Nanobody mutations at the surface of a bacterial toxin

A glutamate on a strand, a charged residue in a site rich in leucines and valines, was the landmark of this target, the toxin component of a bacterial toxin-antitoxin system.

Target sequence: MEIHWSDEKNDLLKQKFGFGFERIVIALSEGMLLDDRRHVNIERYAHQRQLVVEIEGYAFIVPYVETERGVFLKTFFPSRKAVRSREQEQTWQ

Starting nanobody: QVQLQESGGGLVQAGGSLRLSCAVSGITLSNSVMYWYRQAPGKQRELVAIIFVRGSTFYADSAKGRFTISRDNTKNTVYLQMDNLKPEDTAVYYCNALRRSTHYWGQGTQVTVSS

Folding the sequences together gives this model.
């Protein structure tokens, strides 16, 4: 699999949100990618990037790194800002 | 200005192959995540493939094992090699770049797969 994650982290995320990284992959396949950007602190996290995906009208930030095995998803959490810009998201900005 | 221009589409028989190209200007390809999408008439646009900054790839289930996304940073060009084509692959194929929360689209190239 070109996208992977820690199973232990995935279990914690499922407990907290009711879904895990599998739902992120589904969002990517559905074309619900809102952004893919460098980490704001590039000096500390030079190889980290963030996916921003839409799931059921809410935006989730998904930090990830690229490794020799492919894309490793580190975690995800909701974004407060993207929830309020649904019309902008639909127009592709 | 960011510009994307697709080429390489055409009519091909089922089981055949095509190679799509996306010439990119106005962004540095080696620092960009690039995408292929497609849209069939009357359907929503769907993701086909992603190539990440360091070369990792992701494919939609419909493309896995048959399509290959790649890029040549010296030519600032992204490719989609499509093998074992099926009639359900008939669509307009779009190259896409996502930069600063903005999607940039090309005009698309038509792929038509006859049975």
């Amino acid at each position: 699999m070109e996208i992977h994650w820690s199973d232990e982290k995935n279990d914690l995320l499922k407990q907290k949100f009711g879904f895990g990284f599998e739902r992120i992959v589904i969002a990517l396949s559905e074309g619900m990618l809102l952004d893919d950007r460098r980490h704001v602190n590039i000096e500390r996290y030079a190889h980290q990037r963030q996916l921003v995906v839409e799931i059921e009208g809410y935006a989730f930030i998904v930090p990830y790194v690229e490794t020799e095995r492919g894309v490793f998803l580190k975690t995800f959490f909701p974004s407060r800002k993207a929830v309020r810009s649904r019309e902008q998201e639909q127009t592709w900005q | 200005q960011v510009q994307l221009q697709e080429s390489g589409g055409g009519l091909v028989q089922a089981g055949g192959s095509l190679r799509l190209s996306c010439a990119v200007s106005g962004i540095t390809l080696s620092n960009s995540v690039m995408y292929w999408y497609r849209q069939a008439p009357g359907k929503q646009r769907e993701l086909v493939a992603i190539i990440f900054v360091r070369g990792s790839t992701f494919y939609a289930d419909s493309a896995k094992g048959r399509f290959t996304i790649s890029r040549d940073n010296t030519k600032n060009t992204v490719y989609l090699q499509m093998d074992n084509l099926k009639p359900e692959d008939t669509a307009v194929y779009y190259c896409n770049a996502l930069r600063r929360s903005t999607h940039y689209w090309g005009q698309g190239t038509q792929v038509t797969v006859s049975s």

That residue, target Glu66, met the binder's CDR2 loop, while CDR1 and CDR3 lay against target Leu33 to Asp36. Nanobody residues are numbered sequentially along the chain. Every structure and binding effect here was computed, not measured.

The first candidate was R54A. Binder Arg54, in CDR2, had rested on target Glu66 and made a backbone hydrogen bond to it. The mutation yielded a binder predicted to grip more firmly than the start, and it became the running best. Ala54 still touched Glu66 but lost the bond, and the pose shifted, bringing binder Phe52 onto target Leu51. Shedding the long side chain may have let the loop settle.

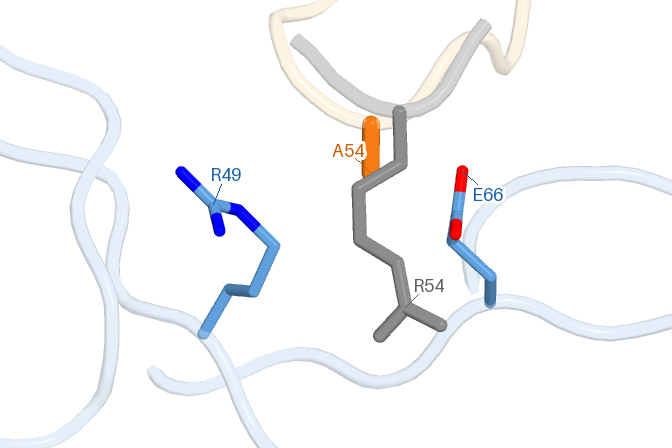
R54A near target Arg49 and Glu66, the old binder overlaid on the new pose, with the old side chain gray, the new orange and the target blue. The close-ups each come from a single predicted structure, whose polar contacts are dashed; the discussion ignores those that don't recur across predictions.

A54G/Y104F removed the methyl resting on target Glu66 and changed a CDR3 tyrosine with no lasting target contact. When it was modeled, the complex was strongly destabilized. Gly54 only grazed Glu66, and binder Tyr37 lost its hydrogen bond to the backbone of target Gly31. The cost could not be assigned to either mutation.

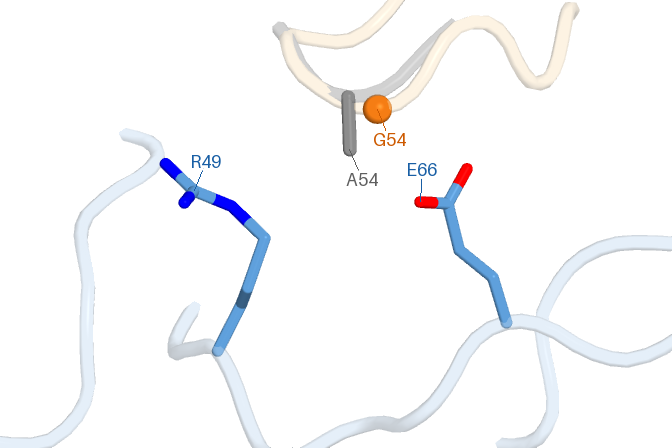
A54G beside target Arg49 and Glu66.

A54Y put a ring in place of the same alanine on target Glu66. Following this mutation, predicted binding was reduced. Tyr54 lay against Glu66 and restored the backbone bond, but binder Val33 left target Leu33 and binder Phe52 left target Leu51. Bulk here probably disturbed the seating elsewhere.

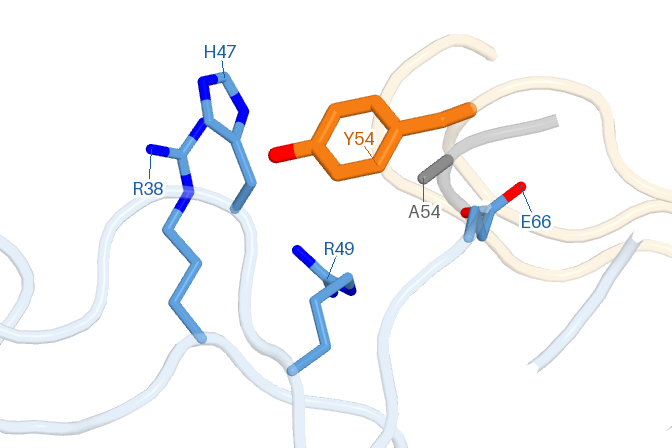
A54Y with target Arg38, His47, Arg49 and Glu66.

G55R replaced a CDR2 glycine that only brushed target Glu66. The outcome was a large loss of predicted binding. Arg55 hardly touched Glu66 and formed no salt bridge, despite their opposite charges. The loop may need a backbone shape that glycine adopts most easily.

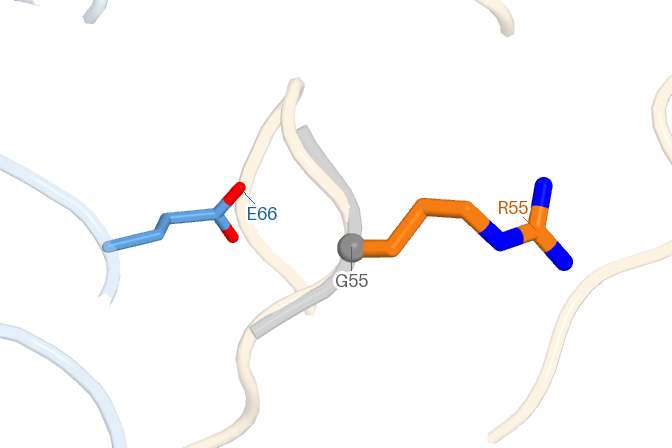
G55R next to target Glu66.

H103A trimmed a CDR3 histidine that hydrogen-bonded to the backbone of target Leu33. The resulting binder was predicted to grip far less firmly than the running best. Ala103 had no stable contact, and the pose shifted. Alanine was perhaps too small to support this edge of the interface.

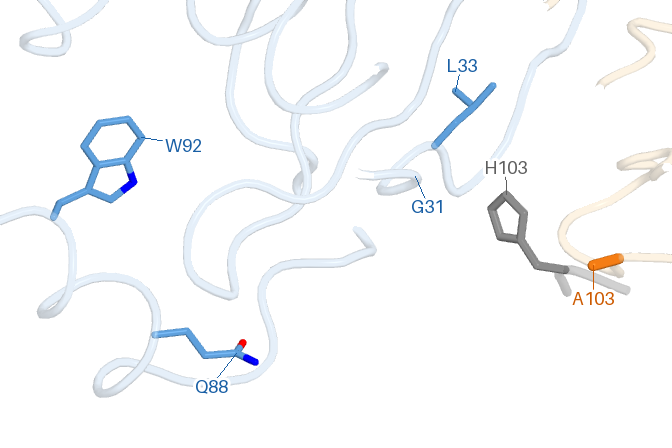
H103A with target Gly31, Leu33, Gln88 and Trp92.

S56V changed a CDR2 serine that nestled against target Glu66, bonding through both backbone and hydroxyl. The modeled complex was severely destabilized, and no reliable pose emerged. Valine cannot offer a side-chain hydrogen bond to a carboxylate, and its branching may also have crowded the loop.

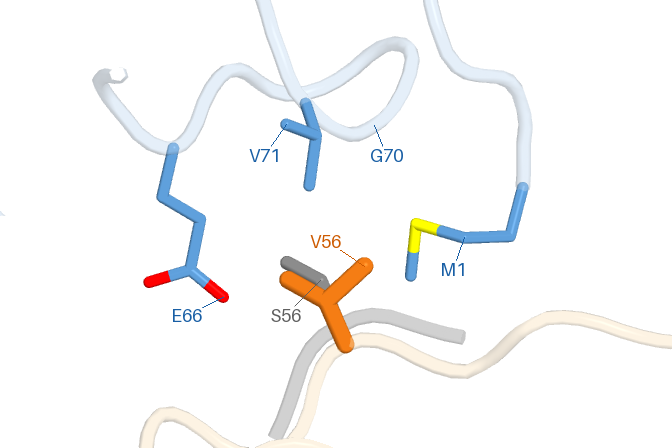
S56V among target Met1, Glu66, Gly70 and Val71.

Next came I50R/F52Y/S101N. Binder Ile50 had grazed target Leu28, Phe52 had leaned on target Leu51 and Val71, and Ser101 had bonded to the backbone of target Leu34. Afterward, predicted binding was sharply reduced, and the binder could not be placed with confidence. Adding a charge and a hydroxyl beside a greasy patch was a plausible cause, though untested separately.

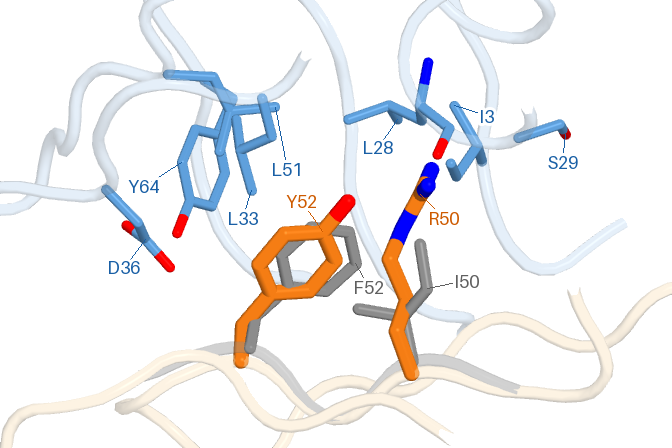
I50R/F52Y overlaid on the earlier pose, near target Leu28, Leu51 and Tyr64.

V33W/F52R/S101L changed the same phenylalanine and serine, along with CDR1's Val33, which sat on target Leu33 and Asp36. The result was a heavy loss of computed binding, with no dependable pose. Tryptophan may have been too large, or arginine too polar for its hydrophobic neighbors, and leucine also gave up the serine's hydroxyl.

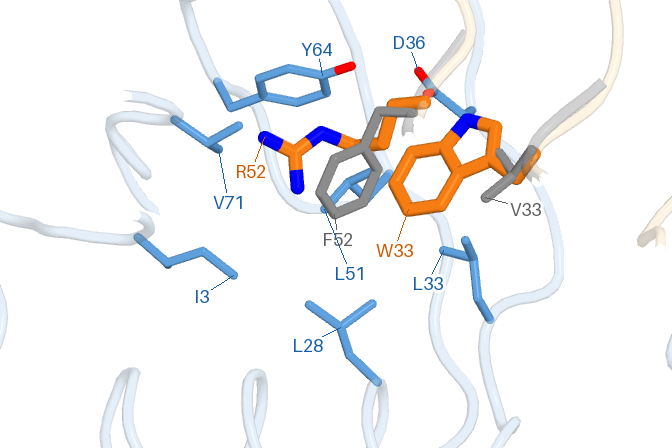
V33W/F52R overlaid on the earlier pose, near target Leu33, Asp36, Leu51 and Val71.

I50V shortened the CDR2 isoleucine that lightly touched target Leu28. It gave a binder expected to hold far less firmly. Val50 no longer reached the target reliably, and nothing else changed. The contacts did not explain so large a drop.

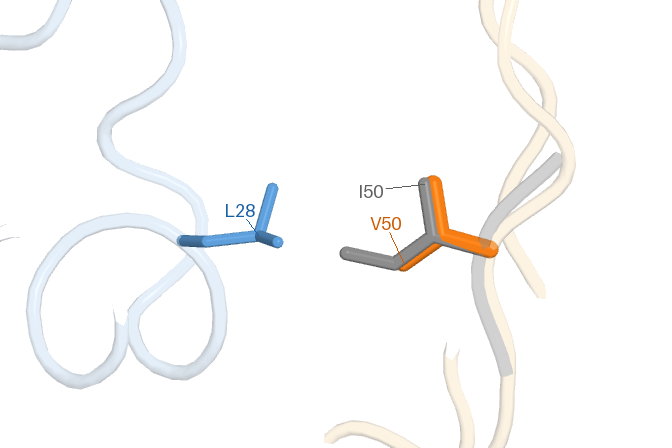
I50V opposite target Leu28.

S56D/F58M altered the binder serine bonded to target Glu66 and a CDR2 phenylalanine lying on target Ile3 and Val25. In the model, the complex was greatly destabilized and its arrangement uncertain. Aspartate would probably repel Glu66, and methionine lacks the ring's broad packing face; either could have been responsible.

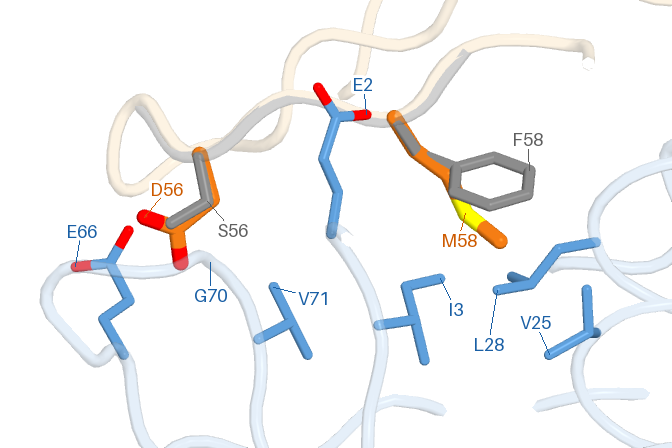
S56D/F58M overlaid on the earlier pose, near target Ile3, Val25 and Glu66.

In I50V/T57H/S101N, binder Ile50 and Thr57 had skimmed target Leu28 and Glu2, respectively, and Ser101 had bonded to target Leu34. Following these mutations, predicted binding fell steeply. Val50 and His57 made no steady contact, Asn101 kept only the backbone pairing, and binder Ser56 stopped packing against target Glu66. Given its effect alone, I50V may have sufficed.

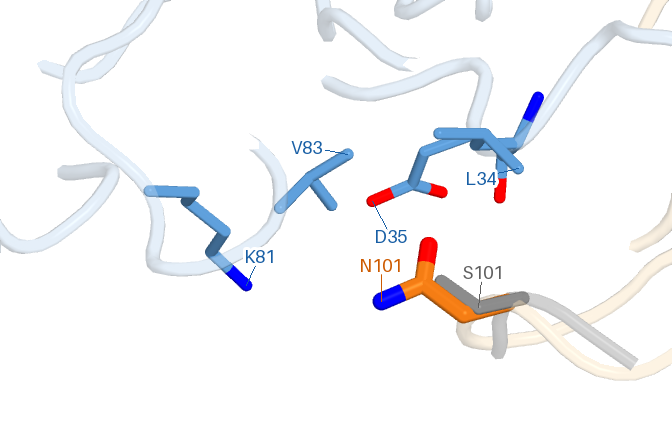
S101N with target Leu34, Asp35, Lys81 and Val83.

V33L lengthened the CDR1 valine resting on target Leu33 and Asp36. The outcome was a gain in predicted binding, and the mutation joined R54A in the running best. Leucine kept the same partners, but the pose shifted: binder Phe52 met target Tyr64 and Glu66, and binder Ala54 gained a backbone bond to Glu66. The extra reach seemingly reseated CDR2, outweighing contacts lost elsewhere.

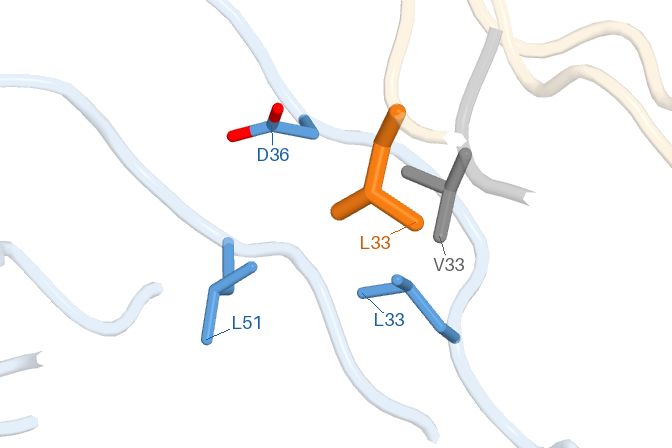
V33L with target Leu33, Asp36 and Leu51.

N31E/T57P/S101G touched each CDR. Binder Asn31 had no regular partner, Thr57 grazed target Glu2, and Ser101 now bonded to target Asp35 through backbone and hydroxyl. When this candidate was modeled, the complex was stabilized, and all three mutations were carried forward. Glu31 formed a salt bridge with target Arg38, Pro57 still grazed Glu2, and Gly101 kept the backbone bond. Binder Tyr35 and Tyr37 gained bonds to the backbone of target Leu33 and Met32. The charge pair was an appealing explanation, but it was not isolated.

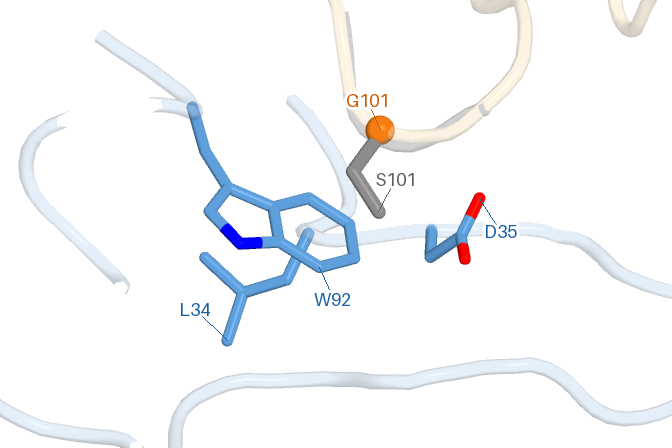
S101G beside target Leu34, Asp35 and Trp92.

L33Y replaced the binder leucine lying against target Asp36. This yielded a binder predicted to grip much more weakly, with no trustworthy pose. The position apparently had room for a medium aliphatic side chain but not a rigid ring, consistent with the earlier tryptophan candidate.

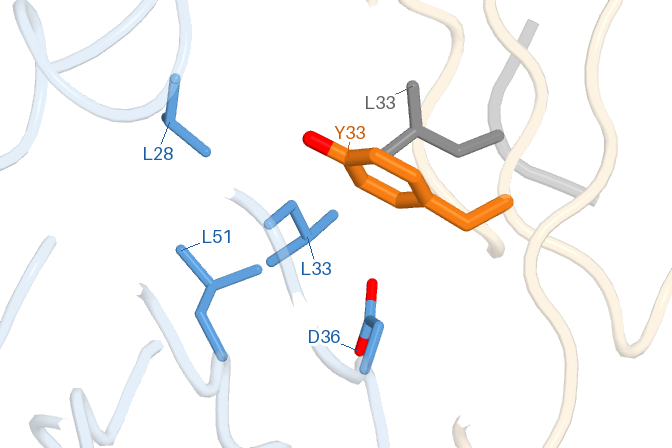
L33Y among target Leu28, Leu33, Asp36 and Leu51.

G55A added a methyl to the binder glycine whose backbone now bonded to target Glu66. The modeled complex was destabilized. Ala55 kept that bond, but binder Tyr35 and Tyr37 lost theirs to the target backbone. As with arginine, a side chain here may have strained the loop.

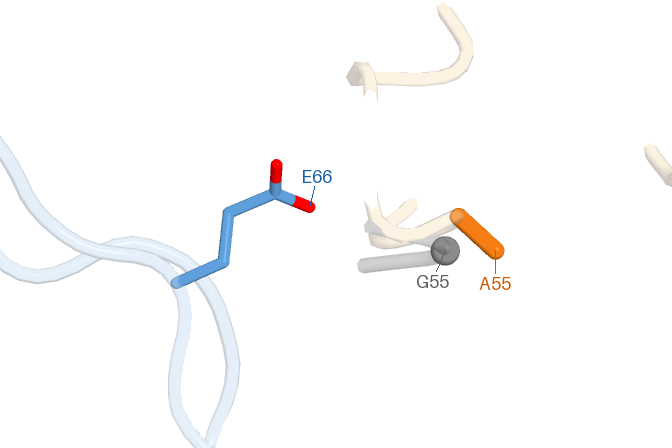
G55A next to target Glu66.

L29F/A54G changed a CDR1 leucine with no steady contact and the alanine that touched target Glu66 and bonded to it through the backbone. Following this pair, predicted binding was enhanced, making it the running best. Phe29 stayed off the target, Gly54 kept the bond, and binder Glu31 gained a salt bridge to target Arg49. Phe29 might have reshaped CDR1, or glycine eased CDR2. Since A54G had also been in a much poorer candidate, the accompanying mutations evidently mattered.

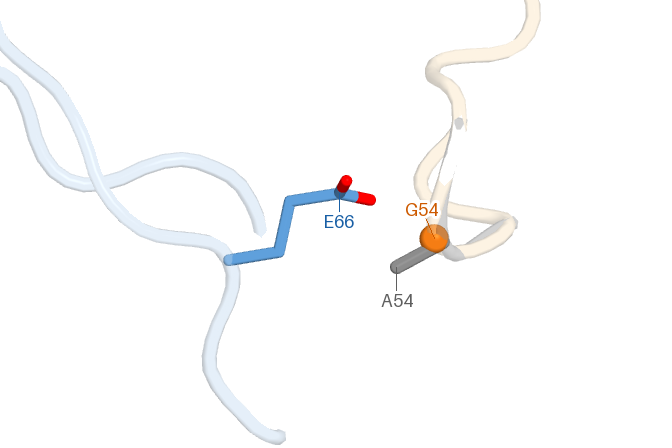
A54G beside target Glu66.

E31S/G54T/G101S replaced the binder glutamate paired with target Arg38 and Arg49, and the glycines bonded to target Glu66 and Asp35. The outcome was a large loss of computed binding, leaving the pose unresolved. Removing the charge likely hurt, and branched threonine may have fitted CDR2 poorly, but the effects could not be separated.

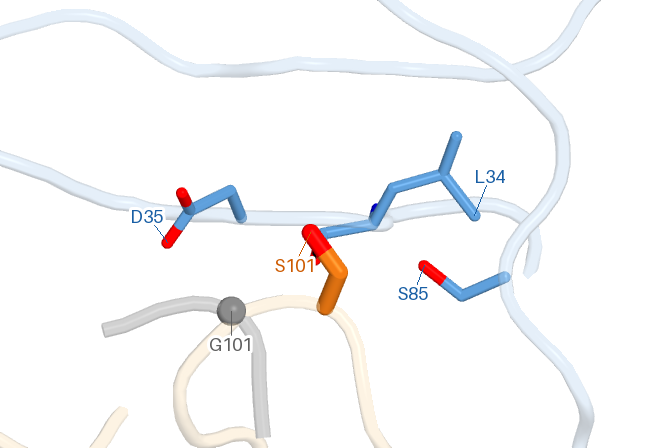
G101S with target Leu34, Asp35 and Ser85.

In G55V/S56A/H103N, binder Gly55 and Ser56 had bonded to target Glu66, while His103 had touched target Met32 and bonded to the backbone of target Leu33. This binder was predicted to hold far less firmly and found no convincing pose. Crowding position 55 and removing the serine hydroxyl would fit earlier results, though asparagine may have contributed.

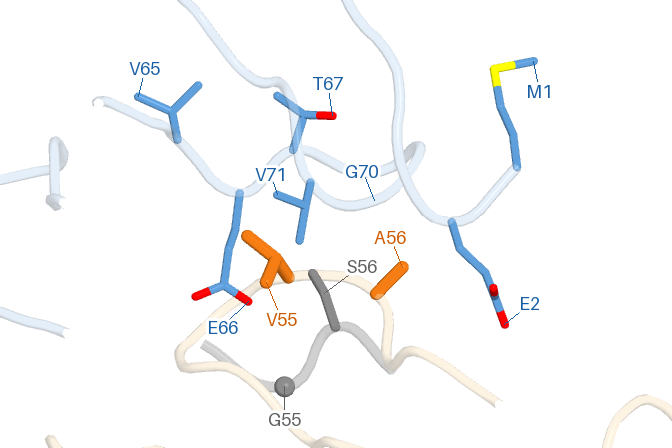
G55V/S56A overlaid on the earlier pose, near target Glu66, Thr67 and Gly70.

H103V changed only that histidine beside target Met32 and Leu33. When it was modeled, the stability of the complex was essentially unaffected, and the running best kept histidine. Val103 merely brushed target Leu33, while binder Tyr35 traded its hydrogen bond there for packing and binder Tyr37 bonded to the backbone of target Gly31. The histidine's bond thus seemed dispensable in this background, with valine perhaps supplying bulk that alanine had lacked.

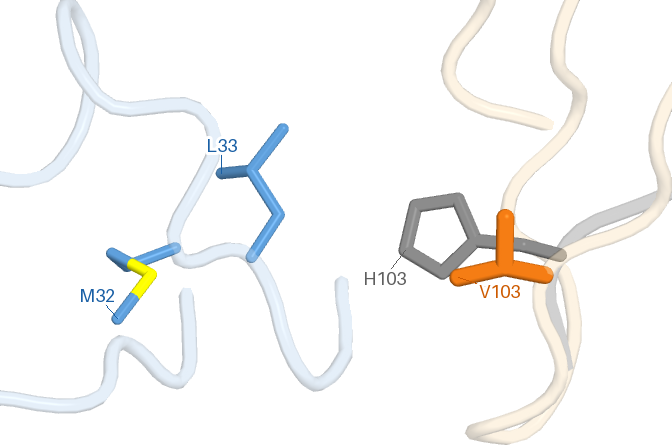
H103V beside target Met32 and Leu33.

The best design overall was L29F/N31E/V33L/R54G/T57P/S101G, with a confidently modeled interface and far better predicted binding than the start.

Final sequence: QVQLQESGGGLVQAGGSLRLSCAVSGITFSESLMYWYRQAPGKQRELVAIIFVGGSPFYADSAKGRFTISRDNTKNTVYLQMDNLKPEDTAVYYCNALRRGTHYWGQGTQVTVSS

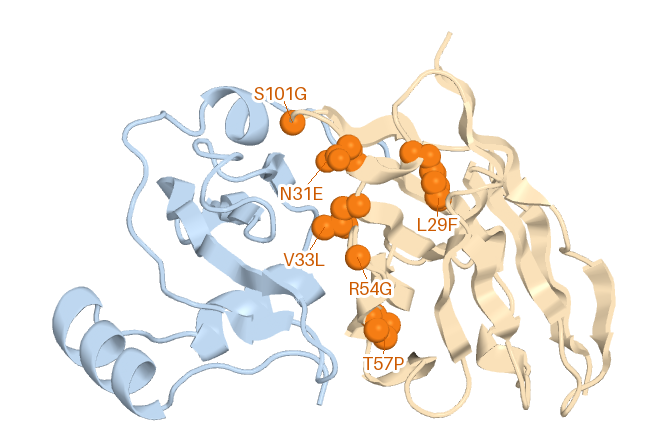
The final complex, with the target pale blue, the binder pale orange and side chains differing from the start as orange spheres.

The predictions favored a compact CDR2 around target Glu66, with binder Gly54, Gly55 and Ser56 offering backbone hydrogen bonds and the serine adding its hydroxyl. Beside it they favored hydrophobic side chains: Ile50 on target Leu28, Phe52 on target Leu51, Tyr64 and Val71, and Phe58 on target Ile3 and Val25. CDR1 did best with leucine at 33 against target Asp36 and glutamate at 31 facing target Arg38 and Arg49, although the glutamate was never tested alone. In CDR3, Leu98 and the Gly101 backbone met the target strand around Asp35, and position 103 accepted histidine or valine.

The predictions argued against aromatic rings at binder position 33, bulk at 54, side chains at 55, replacing Ser56, shortening Ile50 and cutting 103 back to alanine. Charges at 50 or 52 also looked unfavorable, though they were tried only alongside other mutations.